# Mutating a minibinder against an Acinetobacter DUF4041 domain-containing protein

The binder covers a helical surface of a DUF4041 domain-containing protein from Acinetobacter, where phenylalanines and leucines lie among charged and polar side chains.

Target sequence: MTHVFNSKADLYLSRLRHDNLGELIQSLQDDFILINHYGAAFSYARIHESFLSLRLEELKFAALVLEFKENQQEQQTQMQVHMMEG

Starting design, a 91-residue minibinder: SNRERGERILEGFGQSLESIKRLLREQKRRVRELPEEARREAERVIRRLEEALRFHEENVEEMSESQIRRILIIIASLMARILRIIARALA

The predicted pose of the binder on its target:
């Protein structure tokens, strides 16, 4: 069951954009619940919440890196525009 | 201040330098229990992350905004890499 969860996390990392982090976090959290539900039904060991946290933190740091790498100058301008103009 | 500027950037992504350091301490404990190959790889990346954190701490008030962003990118990238190594080893 852990390899299924890891495959989902790896997929979401490959699909990561600066504007979909929240969607991917929610999807991975939902997968965690579903996989553990089926794992319990088949007496497989549960995936611990700390492992979910591990992969979620990886996504968050990957998103931070992606945001800065895409456009440092535009990132500064976009952040200012988004915060002041909407 | 430059330190506050860097923290504001991280806060936009739900992070702080203190939360990163706390997470690293937690992951270092996990790394000690990994098989040798994964442990060796993770320890190399951890050393680089610790160097980056020390560099930031020692130099942040003298850094330009561009330099602050670059060191934060390095820190975030190394942290993500450590987390991935651990996740693969535990799979």
């Amino acid at each position: 069951m852990t390899h299924v969860f890891n495959s989902k996390a790896d997929l979401y990392l490959s699909r990561l954009r600066h504007d979909n982090l929240g969607e991917l976090i929610q999807s991975l959290q939902d997968d965690f619940i579903l996989i553990n539900h089926y794992g319990a039904a088949f007496s497989y060991a549960r995936i611990h919440e700390s492992f979910l946290s591990l992969r979620l933190e990886e996504l968050k740091f990957a998103a931070l890196v992606l945001e800065f790498k895409e456009n440092q100058q535009e990132q500064q301008t976009q952040m200012q525009v988004h915060m002041m103009e909407g | 201040s430059n330190r506050e500027r860097g923290e504001r950037i991280l806060e936009g992504f739900g992070q702080s330098l203190e939360s990163i350091k706390r997470l690293l301490r937690e992951q270092k404990r996990r790394v000690r229990e990994l098989p040798e190959e994964a442990r060796r790889e993770a320890e190399r990346v951890i050393r680089r992350l610790e160097e980056a954190l020390r560099f930031h701490e020692e130099n942040v008030e003298e850094m330009s905004e561009s330099q602050i962003r670059r060191i934060l990118i390095i820190i975030a990238s190394l942290m993500a890499r450590i987390l991935r190594i651990i996740a693969r080893a535990l799979a």

At the start, binder helix 4 runs along target F51, L54, F61, L64 and F68, with further contacts from helices 1 and 2 and the loop between them. Every structure and change in binding described here is computed, not measured. Each design is made from, and compared with, the best so far, called the template.

## Design 1: H56K

The model suggests that H56K leaves affinity for the target higher than before. Neither histidine nor lysine at this helix 3 position keeps in contact with the target, so the interface does not explain the gain. K56 joins the template.

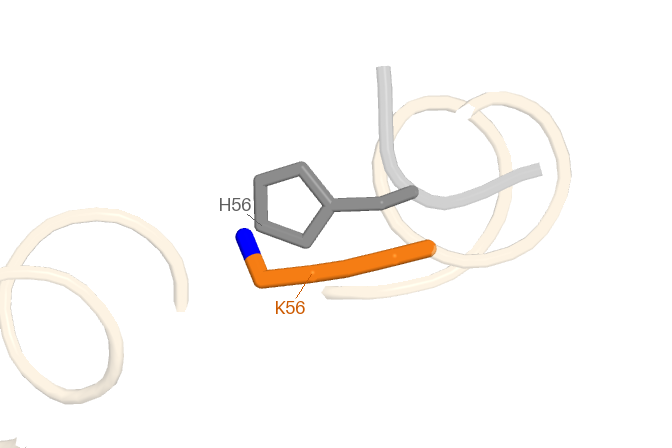
H56K, with no target residue near enough to draw; close-ups show old side chains in gray, new ones in orange and target residues in blue. Dashes in these pictures mark polar contacts in a single prediction; the text counts only contacts that most of the models share.

## Design 2: M79L

As modelled, M79L probably impairs binding. Both side chains rest against target F61 from helix 4, but flexible methionine may fit the ring better than branched leucine. M79 stays.

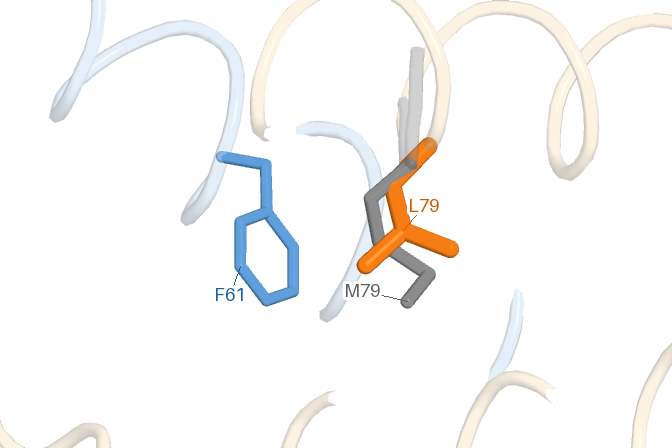
M79L beside target F61.

## Design 3: R30H

One would expect the R30H variant to bind more weakly than the template. Arginine on helix 2 grazes target S50 and L54, whereas histidine makes no lasting contact, perhaps for lack of reach. R30 is retained.

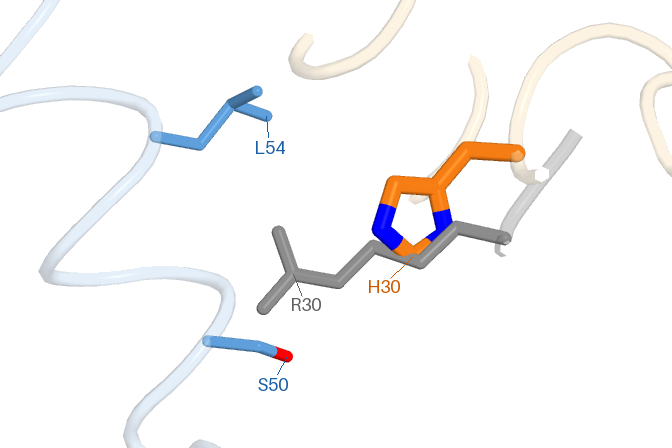
R30H with target S50 and L54.

## Design 4: A76G+L83E+I86M

Computed for A76G+L83E+I86M: much weaker binding. In the template's helix 4, A76 meets target L64, L83 meets target L54, E57 and E58, and I86 meets target L54. The variant cannot be placed reliably on the target. A glutamate facing two acidic residues is a plausible cause, but the three mutations are not separated. All are dropped.

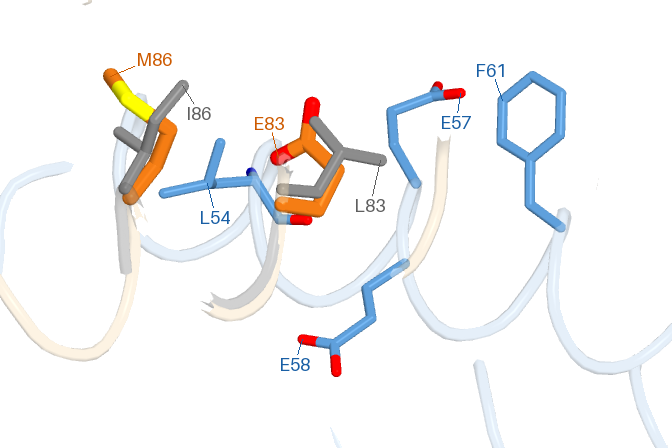
L83E and I86M, overlaid on the earlier pose, with target L54, E57, E58 and F61.

## Design 5: L72V

The model suggests that L72V lowers affinity. Leucine on helix 4 presses against target F68, while the shorter valine only brushes F68 and L64. Binder I73 also loses target K69. New contacts elsewhere, including a hydrogen bond from binder Q15 to target E57, apparently fail to compensate. L72 stays.

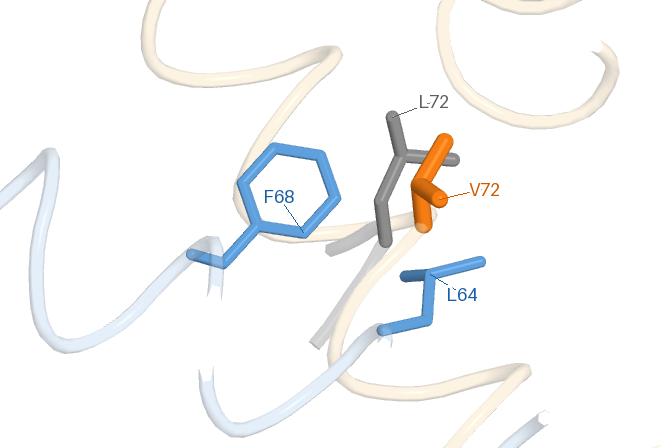
L72V with target L64 and F68.

## Design 6: A76V

A76V is predicted to weaken binding. Valine keeps alanine's contact with target L64 and adds F61, but binder I73 loses target K69 and binder A87 loses target F51. Extra bulk here may unsettle helix 4 on either side. The template keeps A76.

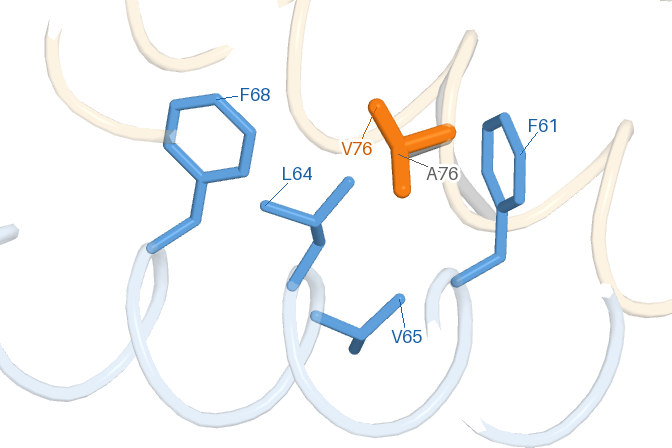
A76V with target F61, L64, V65 and F68, the old binder overlaid on the new pose.

## Design 7: A87R

One would expect A87R to bind far more weakly than the template. This helix 4 alanine sits against target F51 and R55, and with arginine no dependable binding arrangement emerges. A long, positive side chain may both crowd the site and repel target R55. A87 remains.

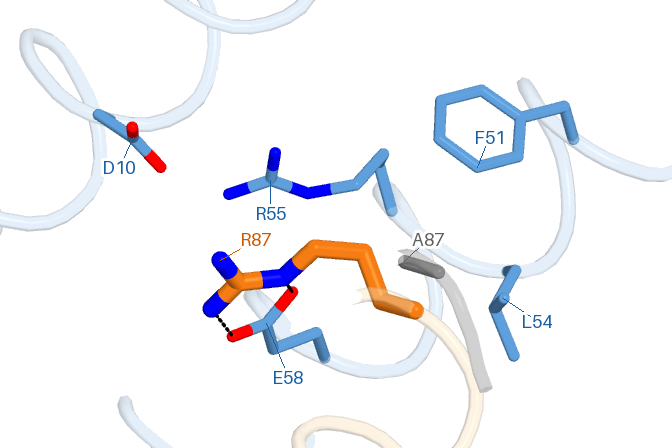
A87R with target D10, F51, L54, R55 and E58.

## Design 8: R84Y

Computed for R84Y: weaker binding to the target. Although near the like charge of target R55, this helix 4 arginine forms salt bridges with target D10 and E58. Tyrosine still lies against E58 but forms neither bridge, which likely explains the loss. R84 is kept.

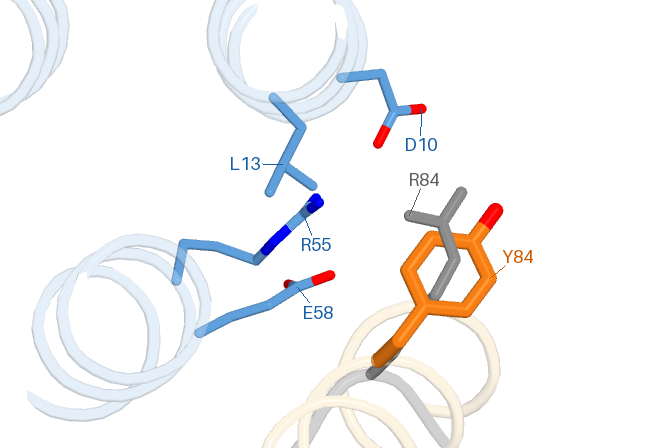
R84Y with target D10, L13, R55 and E58.

## Design 9: F13M+M79L+L83M

The model suggests that F13M+M79L+L83M leaves affinity lower than before. On helix 1, M13 retains target L64, E67 and F68. On helix 4, L79 retains target F61, and M83 adds that ring to its existing partners. These contacts show no obvious defect, though M79L is already unfavorable alone. None of the three is carried forward.

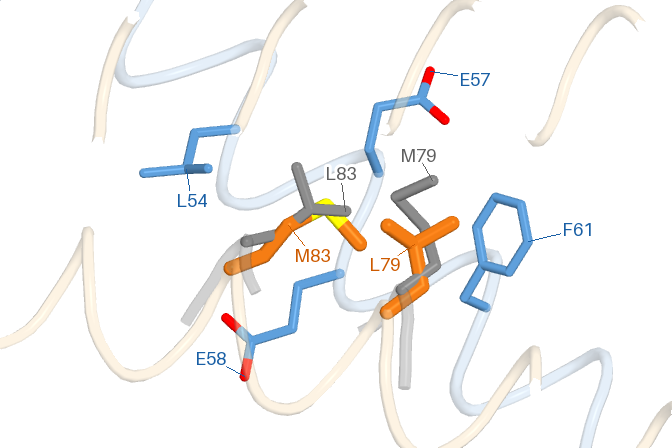
L83M and M79L with target L54, E57, E58 and F61.

## Design 10: R69Y

R69Y is predicted to improve binding by a large margin. Arginine, early in helix 4, only skims target F68 and N71, whereas tyrosine settles against both and against Q72. Its broad ring likely covers this partly aromatic, partly polar patch better. Nearby, binder E65 reaches target Q75, and binder S66 gains a backbone hydrogen bond to target Q72. Y69 enters the template.

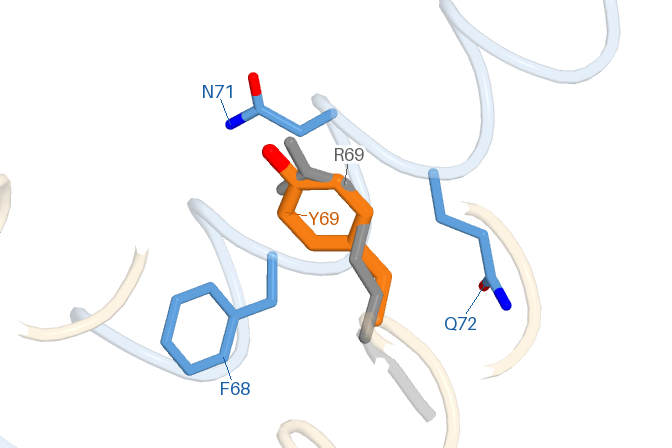
R69Y with target F68, N71 and Q72.

## Design 11: G6A+Q15E+R88H

One would expect G6A+Q15E+R88H to bind more tightly than the template. On helix 1, A6 lightly touches target F68, which glycine does not. In the loop, E15 keeps target F61 and trades L64 for a salt bridge with K60, despite the nearby negative charge of E57. On helix 4, H88 hydrogen-bonds to target D10, where arginine has no regular partner. Binder I9 also gains target E67 and N71, and binder L10 gains target L64. Any of the mutations could contribute, and all three join the template.

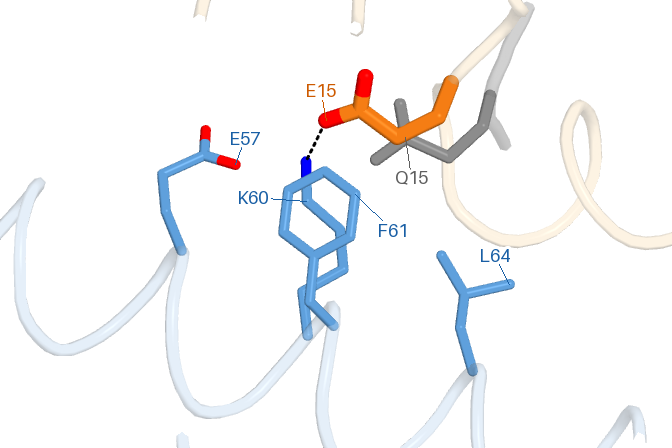
Q15E with target E57, K60, F61 and L64.

## Design 12: L10E+E65W+A76T

Computed for L10E+E65W+A76T: weaker binding. On helix 1, E10 gives up leucine's hydrophobic contacts with target L64 and F68. On helix 4, W65 still touches target Q75 but loses the hydrogen bond, and T76 presses on target F61, L64, V65 and F68, where alanine makes only light contact. Lost contacts or crowding could be responsible. The template is unchanged.

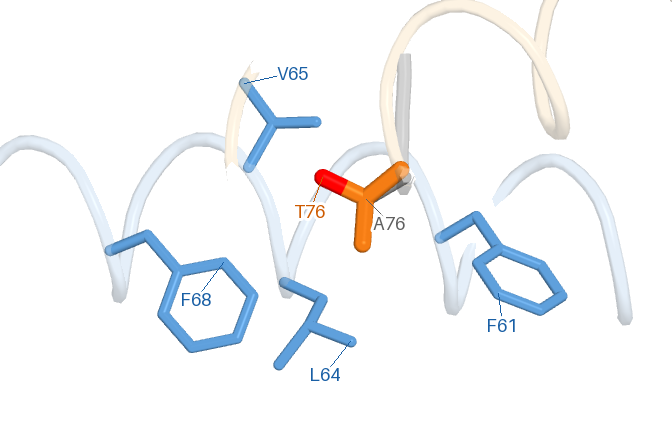
A76T with target F61, L64, V65 and F68.

## Design 13: Y69S

The model suggests that Y69S reduces affinity. Serine keeps target F68 but loses N71 and Q72, and helix 1 sheds contacts at binder I9 and L10. This supports the inference that the ring's breadth matters. Y69 stays.

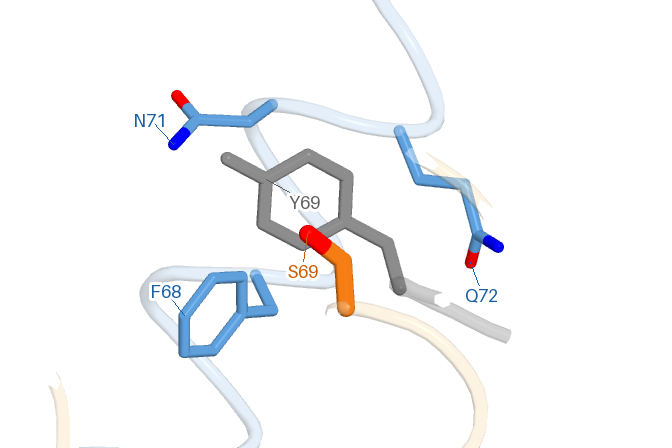
Y69S with target F68, N71 and Q72.

## Design 14: F13L+I73K+A80L

F13L+I73K+A80L is expected to impair binding. Leucine at binder position 13 keeps target L64 and E67 and adds F68, but loses phenylalanine's reach to L21, K60 and A63. On helix 4, K73 retains target F68 and K69 and hydrogen-bonds to Q72, while L80 presses on target E58, F61 and A62, which alanine only grazes. The missing ring or the added bulk may outweigh the gains. None is adopted.

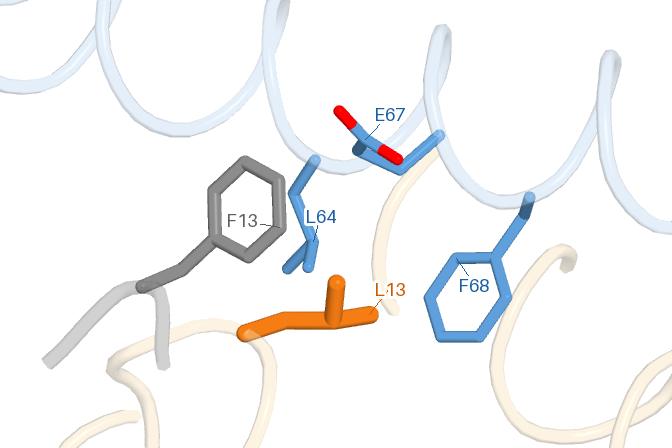
F13L with target L64, E67 and F68, the old binder overlaid on the new pose.

## Design 15: E65S

One would expect E65S to bind about as tightly as the template. Serine loses the hydrogen bond to target Q75 and hardly reaches that residue, suggesting that the bond contributes little. With no gain, E65 remains.

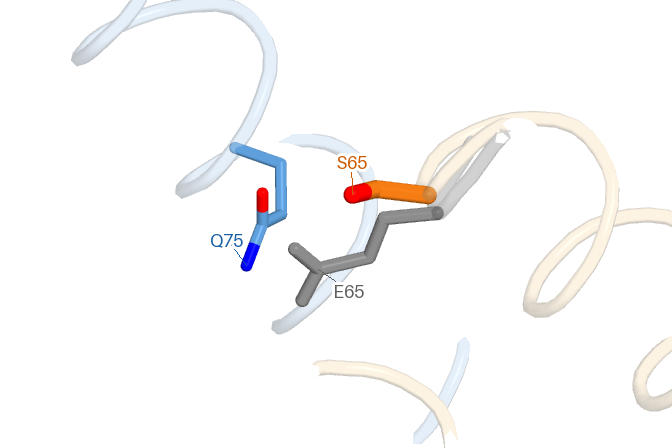
E65S beside target Q75.

## Design 16: A80N

Computed for A80N: much weaker binding. Asparagine hydrogen-bonds to the backbone of target E58 and pushes against F61 and A62, while binder I9 and L10 lose contacts. Burying a polar amide in so tight a space may cost more than the hydrogen bond repays. A80 stays.

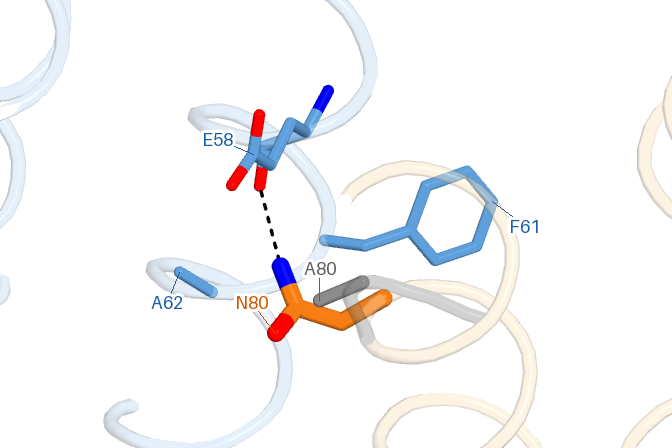
A80N with target E58, F61 and A62.

## Design 17: A76D

The model suggests that A76D leaves affinity far lower than before. Alanine lightly touches target F61, L64 and V65, but aspartate holds no stable contact and the binder sits differently. This hydrophobic patch likely cannot accommodate a buried charge. The mutation is dropped.

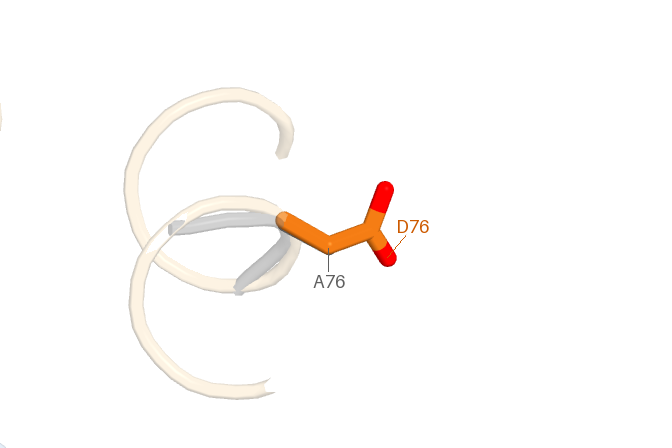
A76D, the old binder overlaid on the new pose, with no target residue near enough to draw.

## Final design: G6A+Q15E+H56K+R69Y+R88H

Design 11 is the best overall. It is predicted to bind far more tightly than the starting design, and its interface is modelled with confidence.

Final sequence: SNRERAERILEGFGESLESIKRLLREQKRRVRELPEEARREAERVIRRLEEALRFKEENVEEMSESQIYRILIIIASLMARILRIIAHALA

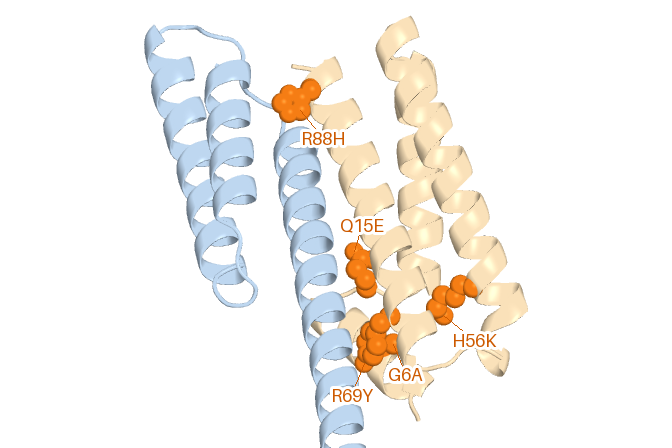
The final complex, with the target in pale blue, the binder in pale orange and side chains that differ from the start as orange spheres.

## What this target wants from a binder

The predictions favor hydrophobic cover along the target's helical face. Binder I9, L10, L72 and I73 surround target F68, and binder F13 spreads over target L64 and its neighbors. Binder I20, L23, M79 and L83 meet target F61, while binder L83, I86, A87 and L90 cover the patch at target F51 and L54. Tyrosine at binder position 69, spanning target F68, N71 and Q72, gives the clearest predicted gain. Leucine is preferred to valine at binder position 72, and methionine to leucine at 79.

At the margins, the predictions favor binder R84 bridging target D10 and E58, and arginine over histidine at binder position 30. Binder E15 facing target K60 and binder H88 facing target D10 are favored as a set with A6. Binder K56 helps without an evident contact, and position 65 tolerates serine.

Where helix 4 lies close to the target, at binder positions 76, 80 and 87, the predictions favor alanine. Bulky, polar or charged replacements are best avoided there, even when they add contacts.